# Mutating an antibody Fv against a Shouchella helix-turn-helix transcriptional regulator

Target sequence: MNKVKIRLKDPEQLKLILIKSGLSQSALAKKASTSPAYVNQILNGVKNPGPKMAKALADALDLGFDDIFFIENVS

Starting Fv: VH: QVQLVQSGAEVKKPGSSVKVSCKASGGTFRNLAVSWVRQAPGQGLEWMGRIVHLFGLANYAQKFQGRVTITADKSTSTAYMELSSLRSEDTAVYYCARFSREYSLFYEDSEFTVWGQGTAVTVSS VL: DIQMTQSPSSLSASVGDRVTITCRASQSIIDDLSWYQQKPGKAPKLLIYAADKLDSGVPSRFSGSGSGTDFTLTITSLQPEDFATYYCQQKMSSIFTFGQGTKVEIK

The site spans target helices bearing Ile17, Lys20, Ser21, Lys55, Asp59 and Leu61, and a loop from Asp62 to Asp67 that mixes acidic and hydrophobic side chains. Numbering is sequential along each chain. All structures and binding changes here are computed, not measured. The starting Fv is the first working design.

## Heavy-chain Arg30Thr and Arg50Lys

Problem: Arg30 has no steady contact. Arg50 salt-bridges target Asp67, hydrogen-bonds the Asp62 backbone and packs against Leu63. Are these mutations positive, negative or null for affinity?

Solution: Negative, most likely, and no reliable pose emerges. Lysine keeps the charge but may not bridge the loop as arginine's branched tip does; Arg30Thr could also contribute.

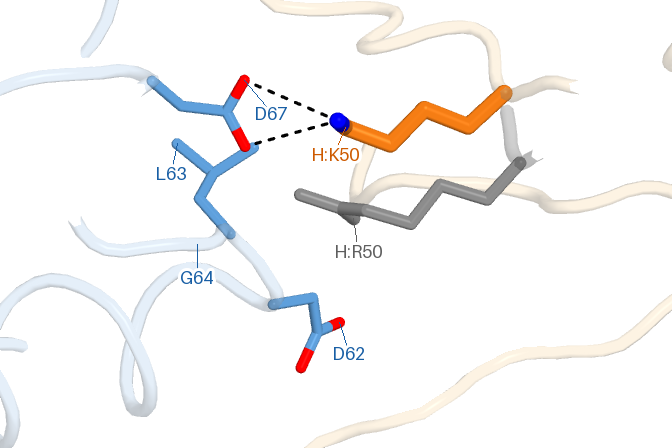
Heavy-chain Arg50Lys near target Asp62, Leu63 and Asp67, with the old side chain gray, the new orange and the target blue. Each close-up shows one of several predicted models, with close polar atoms joined by dashes; some don't hold up in repeat predictions, and the text doesn't count them.

## Heavy-chain Arg50Tyr and Phe55Tyr; light-chain Asp31Glu and Ser93Asp

Problem: Arg50 holds the target loop, and Phe55 packs against target Ile17, Ser21, Leu61 and Leu63. Asp31 and Ser93 only graze the target. Is binding increased, decreased or unchanged?

Solution: Decreased, by prediction, with uncertain placement. Losing Arg50's charge is one plausible cause among four.

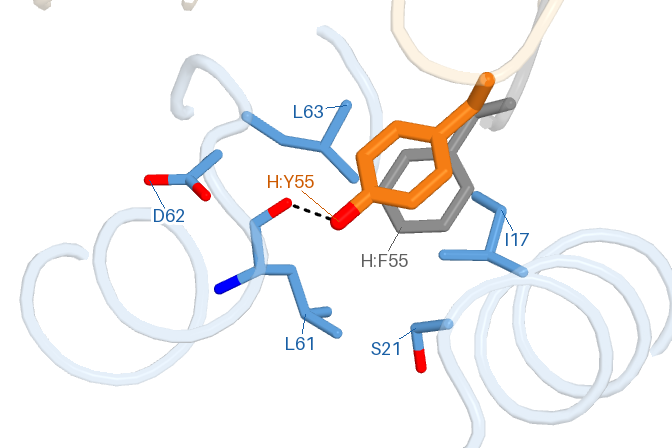
Heavy-chain Phe55Tyr beside target Ile17, Leu61 and Leu63.

## Heavy-chain Phe55Arg, Leu57Thr and Arg98Asp; light-chain Ser94Phe

Problem: Phe55 covers the target's hydrophobic patch, Arg98 salt-bridges target Asp62, and Leu57 and Ser94 brush the loop. Does this mutant retain less affinity?

Solution: Yes, less is predicted, and the pose is unresolved. Charge in the patch and an acid facing target Asp62 could each hurt.

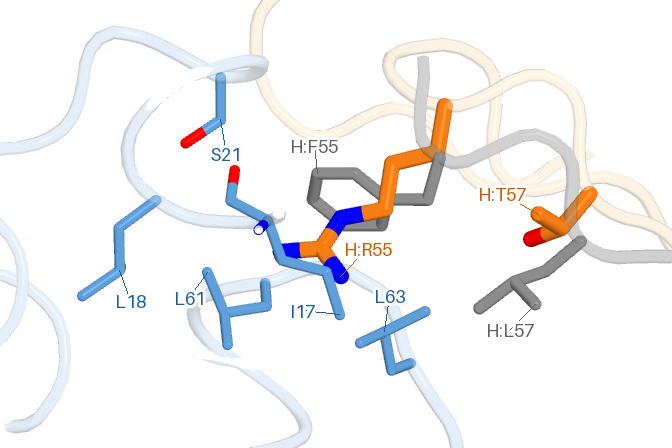
Heavy-chain Phe55Arg and Leu57Thr, overlaid on the earlier pose, near target Ile17, Leu61 and Leu63.

## Heavy-chain Phe55Tyr and Leu105Pro

Problem: Phe55 lies on the patch, while Leu105 packs against target Ser33 and makes a backbone hydrogen bond with it. Is this mutant an improvement?

Solution: Yes, a predicted improvement, and it becomes the working design. Tyr55 keeps the packing, adds target Lys20 and hydrogen-bonds the Leu61 backbone. Pro105 largely releases target Ser33, and heavy-chain Asn31 gains a hydrogen bond to target Asp62. A ring with a polar tip seems to suit the patch, though credit cannot be divided.

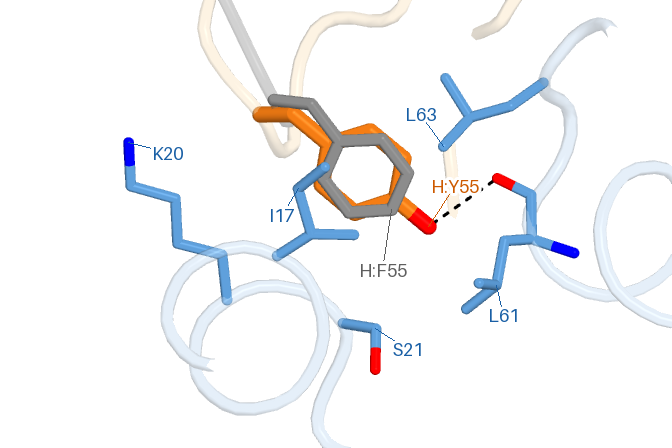
Heavy-chain Phe55Tyr among target Ile17, Lys20, Ser21, Leu61 and Leu63.

## Heavy-chain Arg50Leu

Problem: Arg50 links target Asp67 and the Asp62 backbone. What is the impact on binding strength?

Solution: Predicted strength falls sharply, leaving no dependable pose. Leucine supplies neither charge nor side-chain hydrogen bonds, so this lone mutation suggests Arg50 is an anchor.

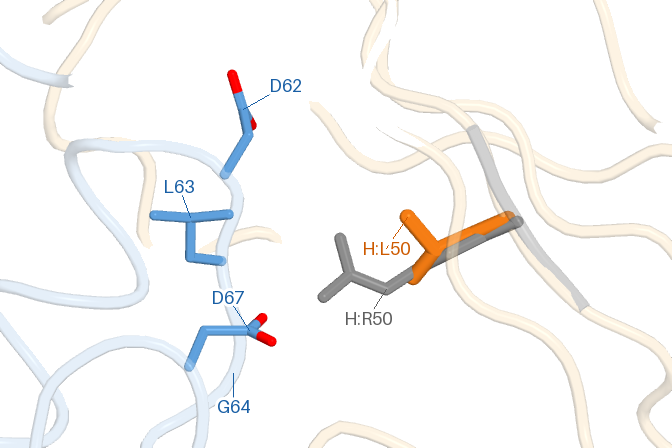
Heavy-chain Arg50Leu, overlaid on the earlier pose, near target Asp62 and Asp67.

## Heavy-chain Asn31Ile

Problem: Asn31 hydrogen-bonds target Asp62. Good idea or bad idea for binding?

Solution: Bad idea; modelled binding drops. Ile31 scarcely reaches the aspartate, and light-chain Ser94 loses its backbone bond to target Asp66. A nonpolar side chain probably makes a poor neighbor for the acid.

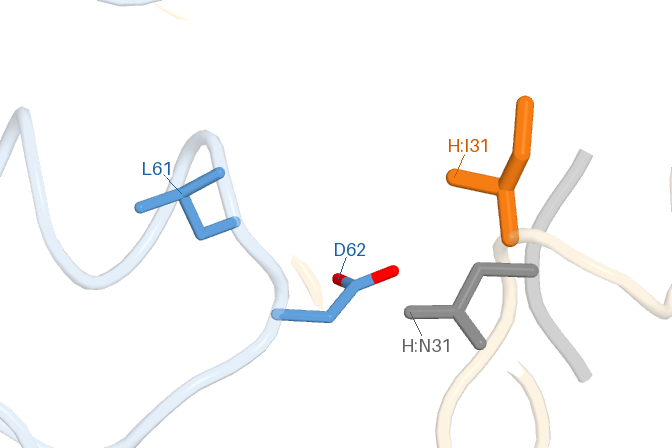
Heavy-chain Asn31Ile beside target Leu61 and Asp62.

## Heavy-chain Asn59Asp

Problem: Asn59 grazes target Asp67. Rate the mutation as positive, negative or null for affinity.

Solution: Negative, most likely. Two acids now sit close together, and some contacts with target Asp62 and Asp66 disappear. Repulsion probably unsettles the grip on the loop.

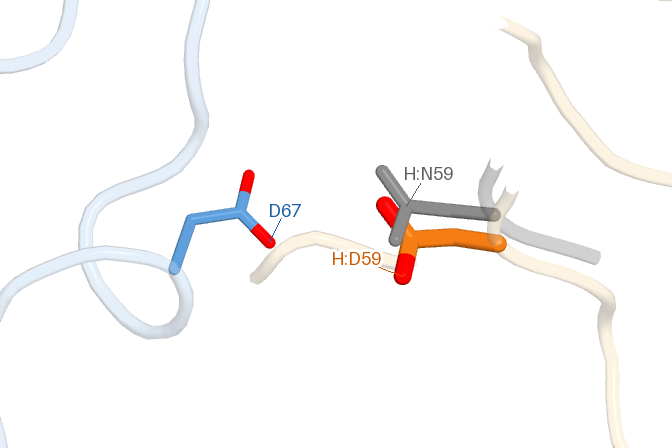
Heavy-chain Asn59Asp beside target Asp67.

## Heavy-chain Arg30Ser and Leu57Ile

Problem: Arg30 now hydrogen-bonds the target Ser21 backbone and packs against Leu23; Leu57 skims target Leu63 and Asp67. Is binding increased, decreased or unchanged?

Solution: About unchanged in the prediction, so the working design stays. Ser30 has no steady partner and Ile57 remains peripheral, suggesting Arg30's contacts are dispensable.

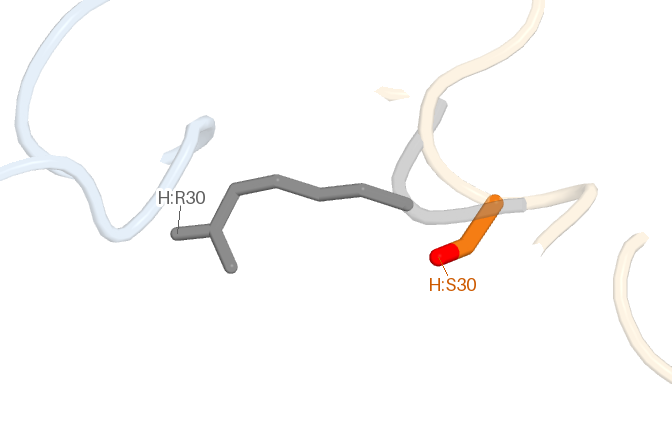
Heavy-chain Arg30Ser, with the old binder overlaid on the new pose and no target residue close enough to draw.

## Heavy-chain Leu54Pro, Asn59Tyr, Arg101Pro and Pro105Tyr

Problem: All four make only glancing contact: Leu54 with target Lys20 and Ser21, Asn59 with Asp67, Arg101 with Asp59, and Pro105 with Ser33. Does this mutant retain less affinity?

Solution: Yes, it is predicted to retain less. Yet every new residue engages more closely, with Tyr59 hydrogen-bonding target Asp67 and Tyr105 meeting target Lys31, Ala32 and Ser33. Lost hydrogen bonds from heavy-chain Asn31 and the Tyr103 side chain may outweigh these gains.

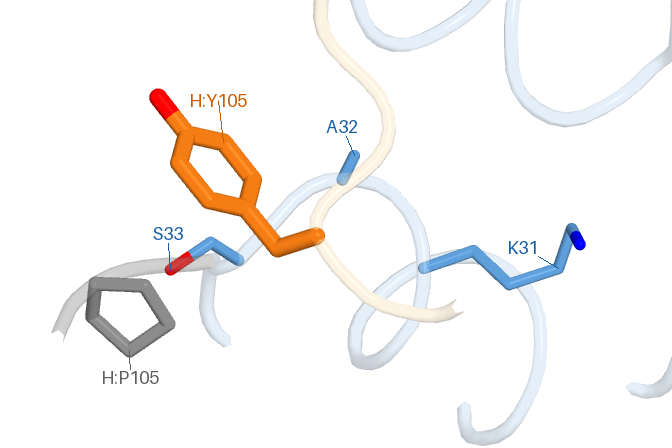
Heavy-chain Pro105Tyr near target Lys31, Ala32 and Ser33, with the old binder overlaid on the new pose.

## Heavy-chain Tyr55Lys

Problem: Tyr55 covers the patch and hydrogen-bonds the target Leu61 backbone. Is this mutant an improvement?

Solution: No, it is a large predicted step backward, without a credible pose. Lysine removes the ring and would bring positive charge to hydrophobic residues beside target Lys20.

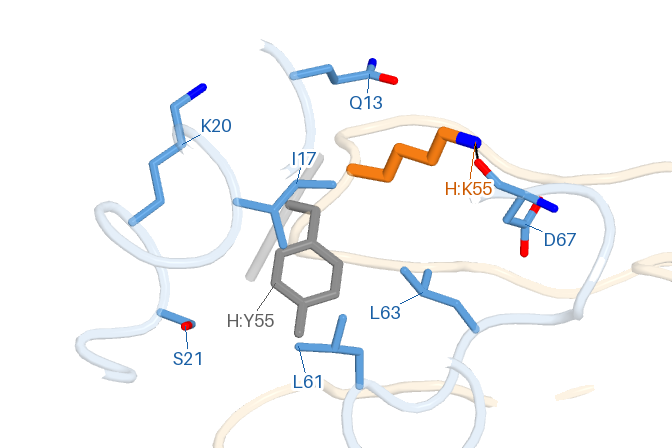
Heavy-chain Tyr55Lys near target Ile17, Lys20, Leu61 and Leu63.

## Heavy-chain Tyr55Phe; light-chain Ser93Arg

Problem: Tyr55 both packs and hydrogen-bonds, while Ser93 brushes target Gly64 and Asp66. What happens to binding strength?

Solution: Computed strength drops steeply, and placement is uncertain. The missing hydroxyl may matter, but the starting Fv docks with phenylalanine here, so Ser93Arg is also suspect.

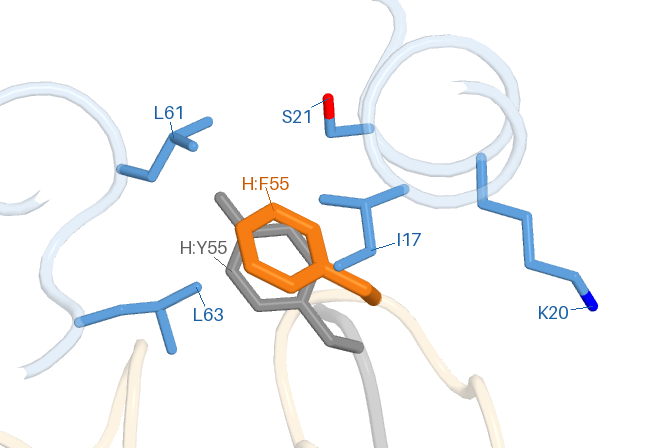
Heavy-chain Tyr55Phe among target Ile17, Lys20, Ser21, Leu61 and Leu63.

## Heavy-chain Leu57Val; light-chain Ile30Leu, Asp32Leu and Ser93Thr

Problem: Ile30 packs against target Pro51, and Asp32 salt-bridges target Lys55 while lying near Asp59. Leu57 and Ser93 are peripheral. Good idea or bad?

Solution: Bad idea; predicted binding falls heavily, with no trustworthy pose. Losing Asp32's salt bridge is the likeliest cause, since the other mutations are conservative.

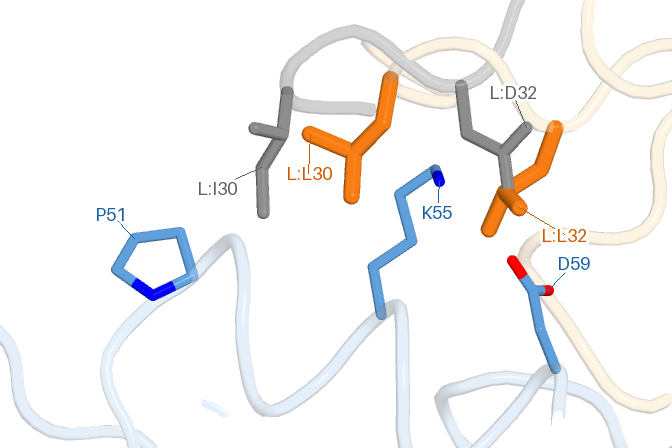
Light-chain Asp32Leu and Ile30Leu near target Pro51, Lys55 and Asp59.

## Heavy-chain Arg30Lys, Tyr55Trp and Pro105Glu; light-chain Ser93Trp

Problem: Arg30 contacts target Ser21 and Leu23, Tyr55 fills the patch, and Pro105 and Ser93 touch only lightly. Positive, negative or null for affinity?

Solution: Null, most likely, so none is kept. Trp55 loses the hydrogen bond but reaches target Leu14 and Ile68, and Trp93 packs against target Phe65 and Asp66. Lys30 approaches like-charged target Lys31, while Glu105 finds no partner. Gains and losses may cancel, and the patch appears to accept a larger ring.

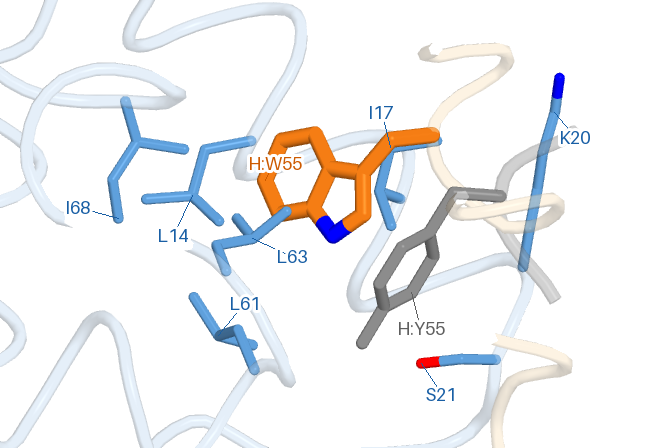
Heavy-chain Tyr55Trp among target Leu14, Ile17, Leu61, Leu63 and Ile68.

## Heavy-chain Arg98Lys and Arg101Asn

Problem: In the working design, Arg98 only grazes target Asp62, and Arg101 target Asp59. Is binding increased, decreased or unchanged?

Solution: Decreased, in the model. The pose shifts, Lys98 has no steady contact, and Asn101 hydrogen-bonds target Asp59 and the Leu63 backbone. Heavy-chain Arg50 loses its bond to target Asp62. That loss, or reduced positive charge near the acids, may be responsible.

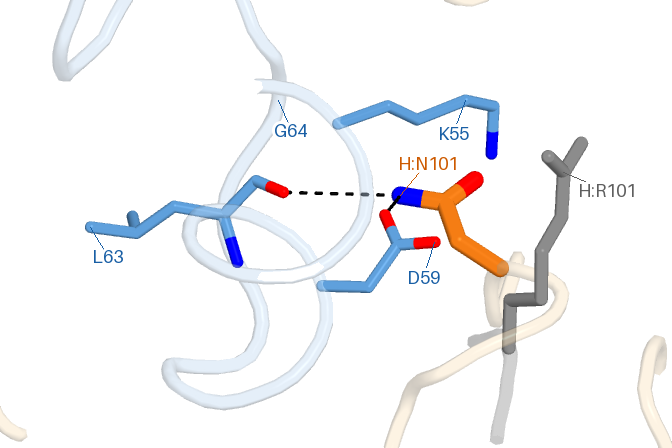
Heavy-chain Arg101Asn near target Asp59 and Leu63, with the old binder overlaid on the new pose.

## Heavy-chain Arg101Lys

Problem: Arg101 makes little contact with target Asp59. Does this mutant retain less affinity?

Solution: No, it is predicted to hold far more, and becomes the working design. In a shifted pose, Lys101 salt-bridges target Asp59, packs against it and Asp62, and hydrogen-bonds the Leu63 backbone. Lysine's compact tip probably fits where arginine's broad one cannot, while supplying the charge that asparagine and proline lack.

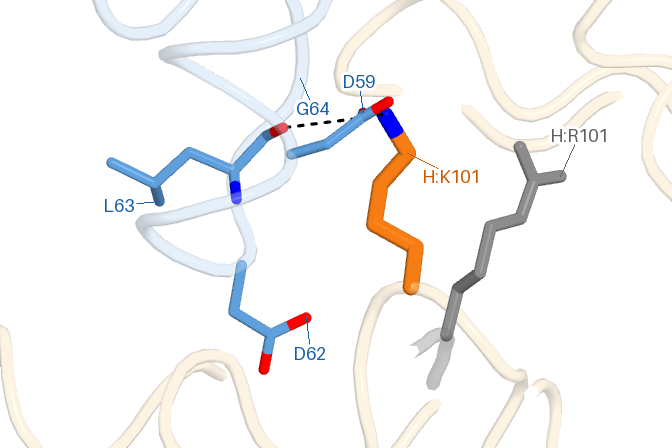
Heavy-chain Arg101Lys among target Asp59, Asp62 and Leu63, with the old binder overlaid on the new pose.

## Heavy-chain Asn31Tyr, Asn59Tyr and Tyr107Asn; light-chain Asp31Trp

Problem: Asn31 hydrogen-bonds target Asp62, Asn59 grazes target Asp67, and Tyr107 has no steady contact. Light-chain Asp31 now salt-bridges target Lys55. Is this mutant an improvement?

Solution: No, it is a major predicted setback. The pose moves, Tyr59 hydrogen-bonds target Asp67, and Trp31 packs against target Lys52 and Lys55. Tyr31 and Asn107 find no partners. The new contacts probably cannot repay the lost salt bridge and Asn31 hydrogen bond.

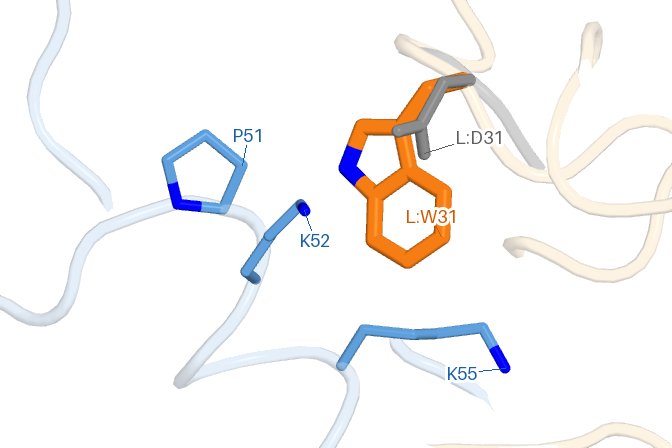
Light-chain Asp31Trp near target Pro51, Lys52 and Lys55, with the old binder overlaid on the new pose.

## Heavy-chain Gly56Asp and Tyr103Asn; light-chain Ile30Leu and Met92Phe

Problem: Gly56 and Tyr103 have no steady contacts. Ile30 packs against target Pro51, Lys52 and Lys55. Met92 packs against target Lys55 and Phe65, pairing backbones with the latter. What is the impact on binding strength?

Solution: Predicted strength increases, and all four are kept. Asp56 salt-bridges target Lys20, and Asn103 makes a backbone hydrogen bond with target Lys31. Leu30 still meets target Pro51 and Lys55, and Phe92 preserves the Phe65 contacts. The added polar links may explain the gain, though no mutation is isolated.

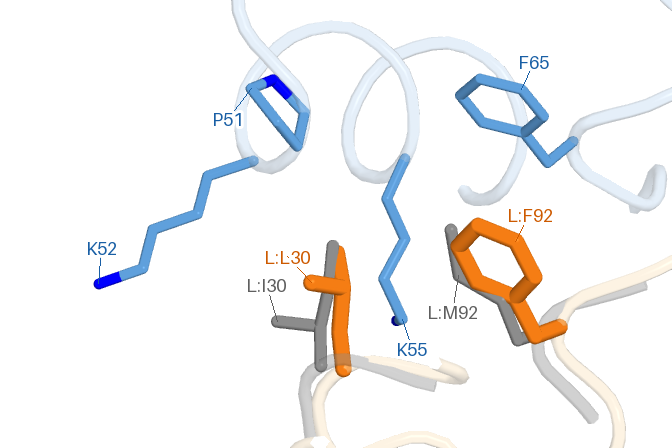
Light-chain Ile30Leu and Met92Phe near target Pro51, Lys55 and Phe65.

## What this target wants from a binder

That last mutant is the best overall, with a confidently modelled interface and much stronger predicted binding than the start. It carries heavy-chain Phe55Tyr, Gly56Asp, Arg101Lys, Tyr103Asn and Leu105Pro, and light-chain Ile30Leu and Met92Phe.

Final Fv: VH: QVQLVQSGAEVKKPGSSVKVSCKASGGTFRNLAVSWVRQAPGQGLEWMGRIVHLYDLANYAQKFQGRVTITADKSTSTAYMELSSLRSEDTAVYYCARFSKENSPFYEDSEFTVWGQGTAVTVSS VL: DIQMTQSPSSLSASVGDRVTITCRASQSILDDLSWYQQKPGKAPKLLIYAADKLDSGVPSRFSGSGSGTDFTLTITSLQPEDFATYYCQQKFSSIFTFGQGTKVEIK

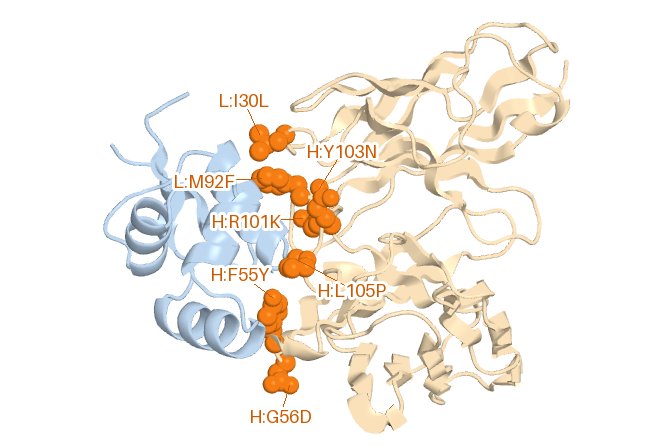
The final complex, target pale blue and binder pale orange, with mutated side chains as orange spheres.

The predictions favor an aromatic ring, best supported as tyrosine, at heavy-chain 55 over target Ile17, Leu61 and Leu63. They favor heavy-chain Arg50 against target Asp67 and heavy-chain Lys101 against target Asp59.

With less direct evidence, they favor aspartates at heavy-chain 56 for target Lys20 and at light-chain 31 and 32 for target Lys55. Hydrophobic light-chain residues 30 and 92 cover target Pro51 and Phe65, and heavy-chain Phe106 packs against target Leu23 and Leu61.

The predictions disfavor positive charge at heavy-chain 55, an acid facing target Asp67, isoleucine in place of heavy-chain Asn31, and trading salt bridges for hydrophobic bulk.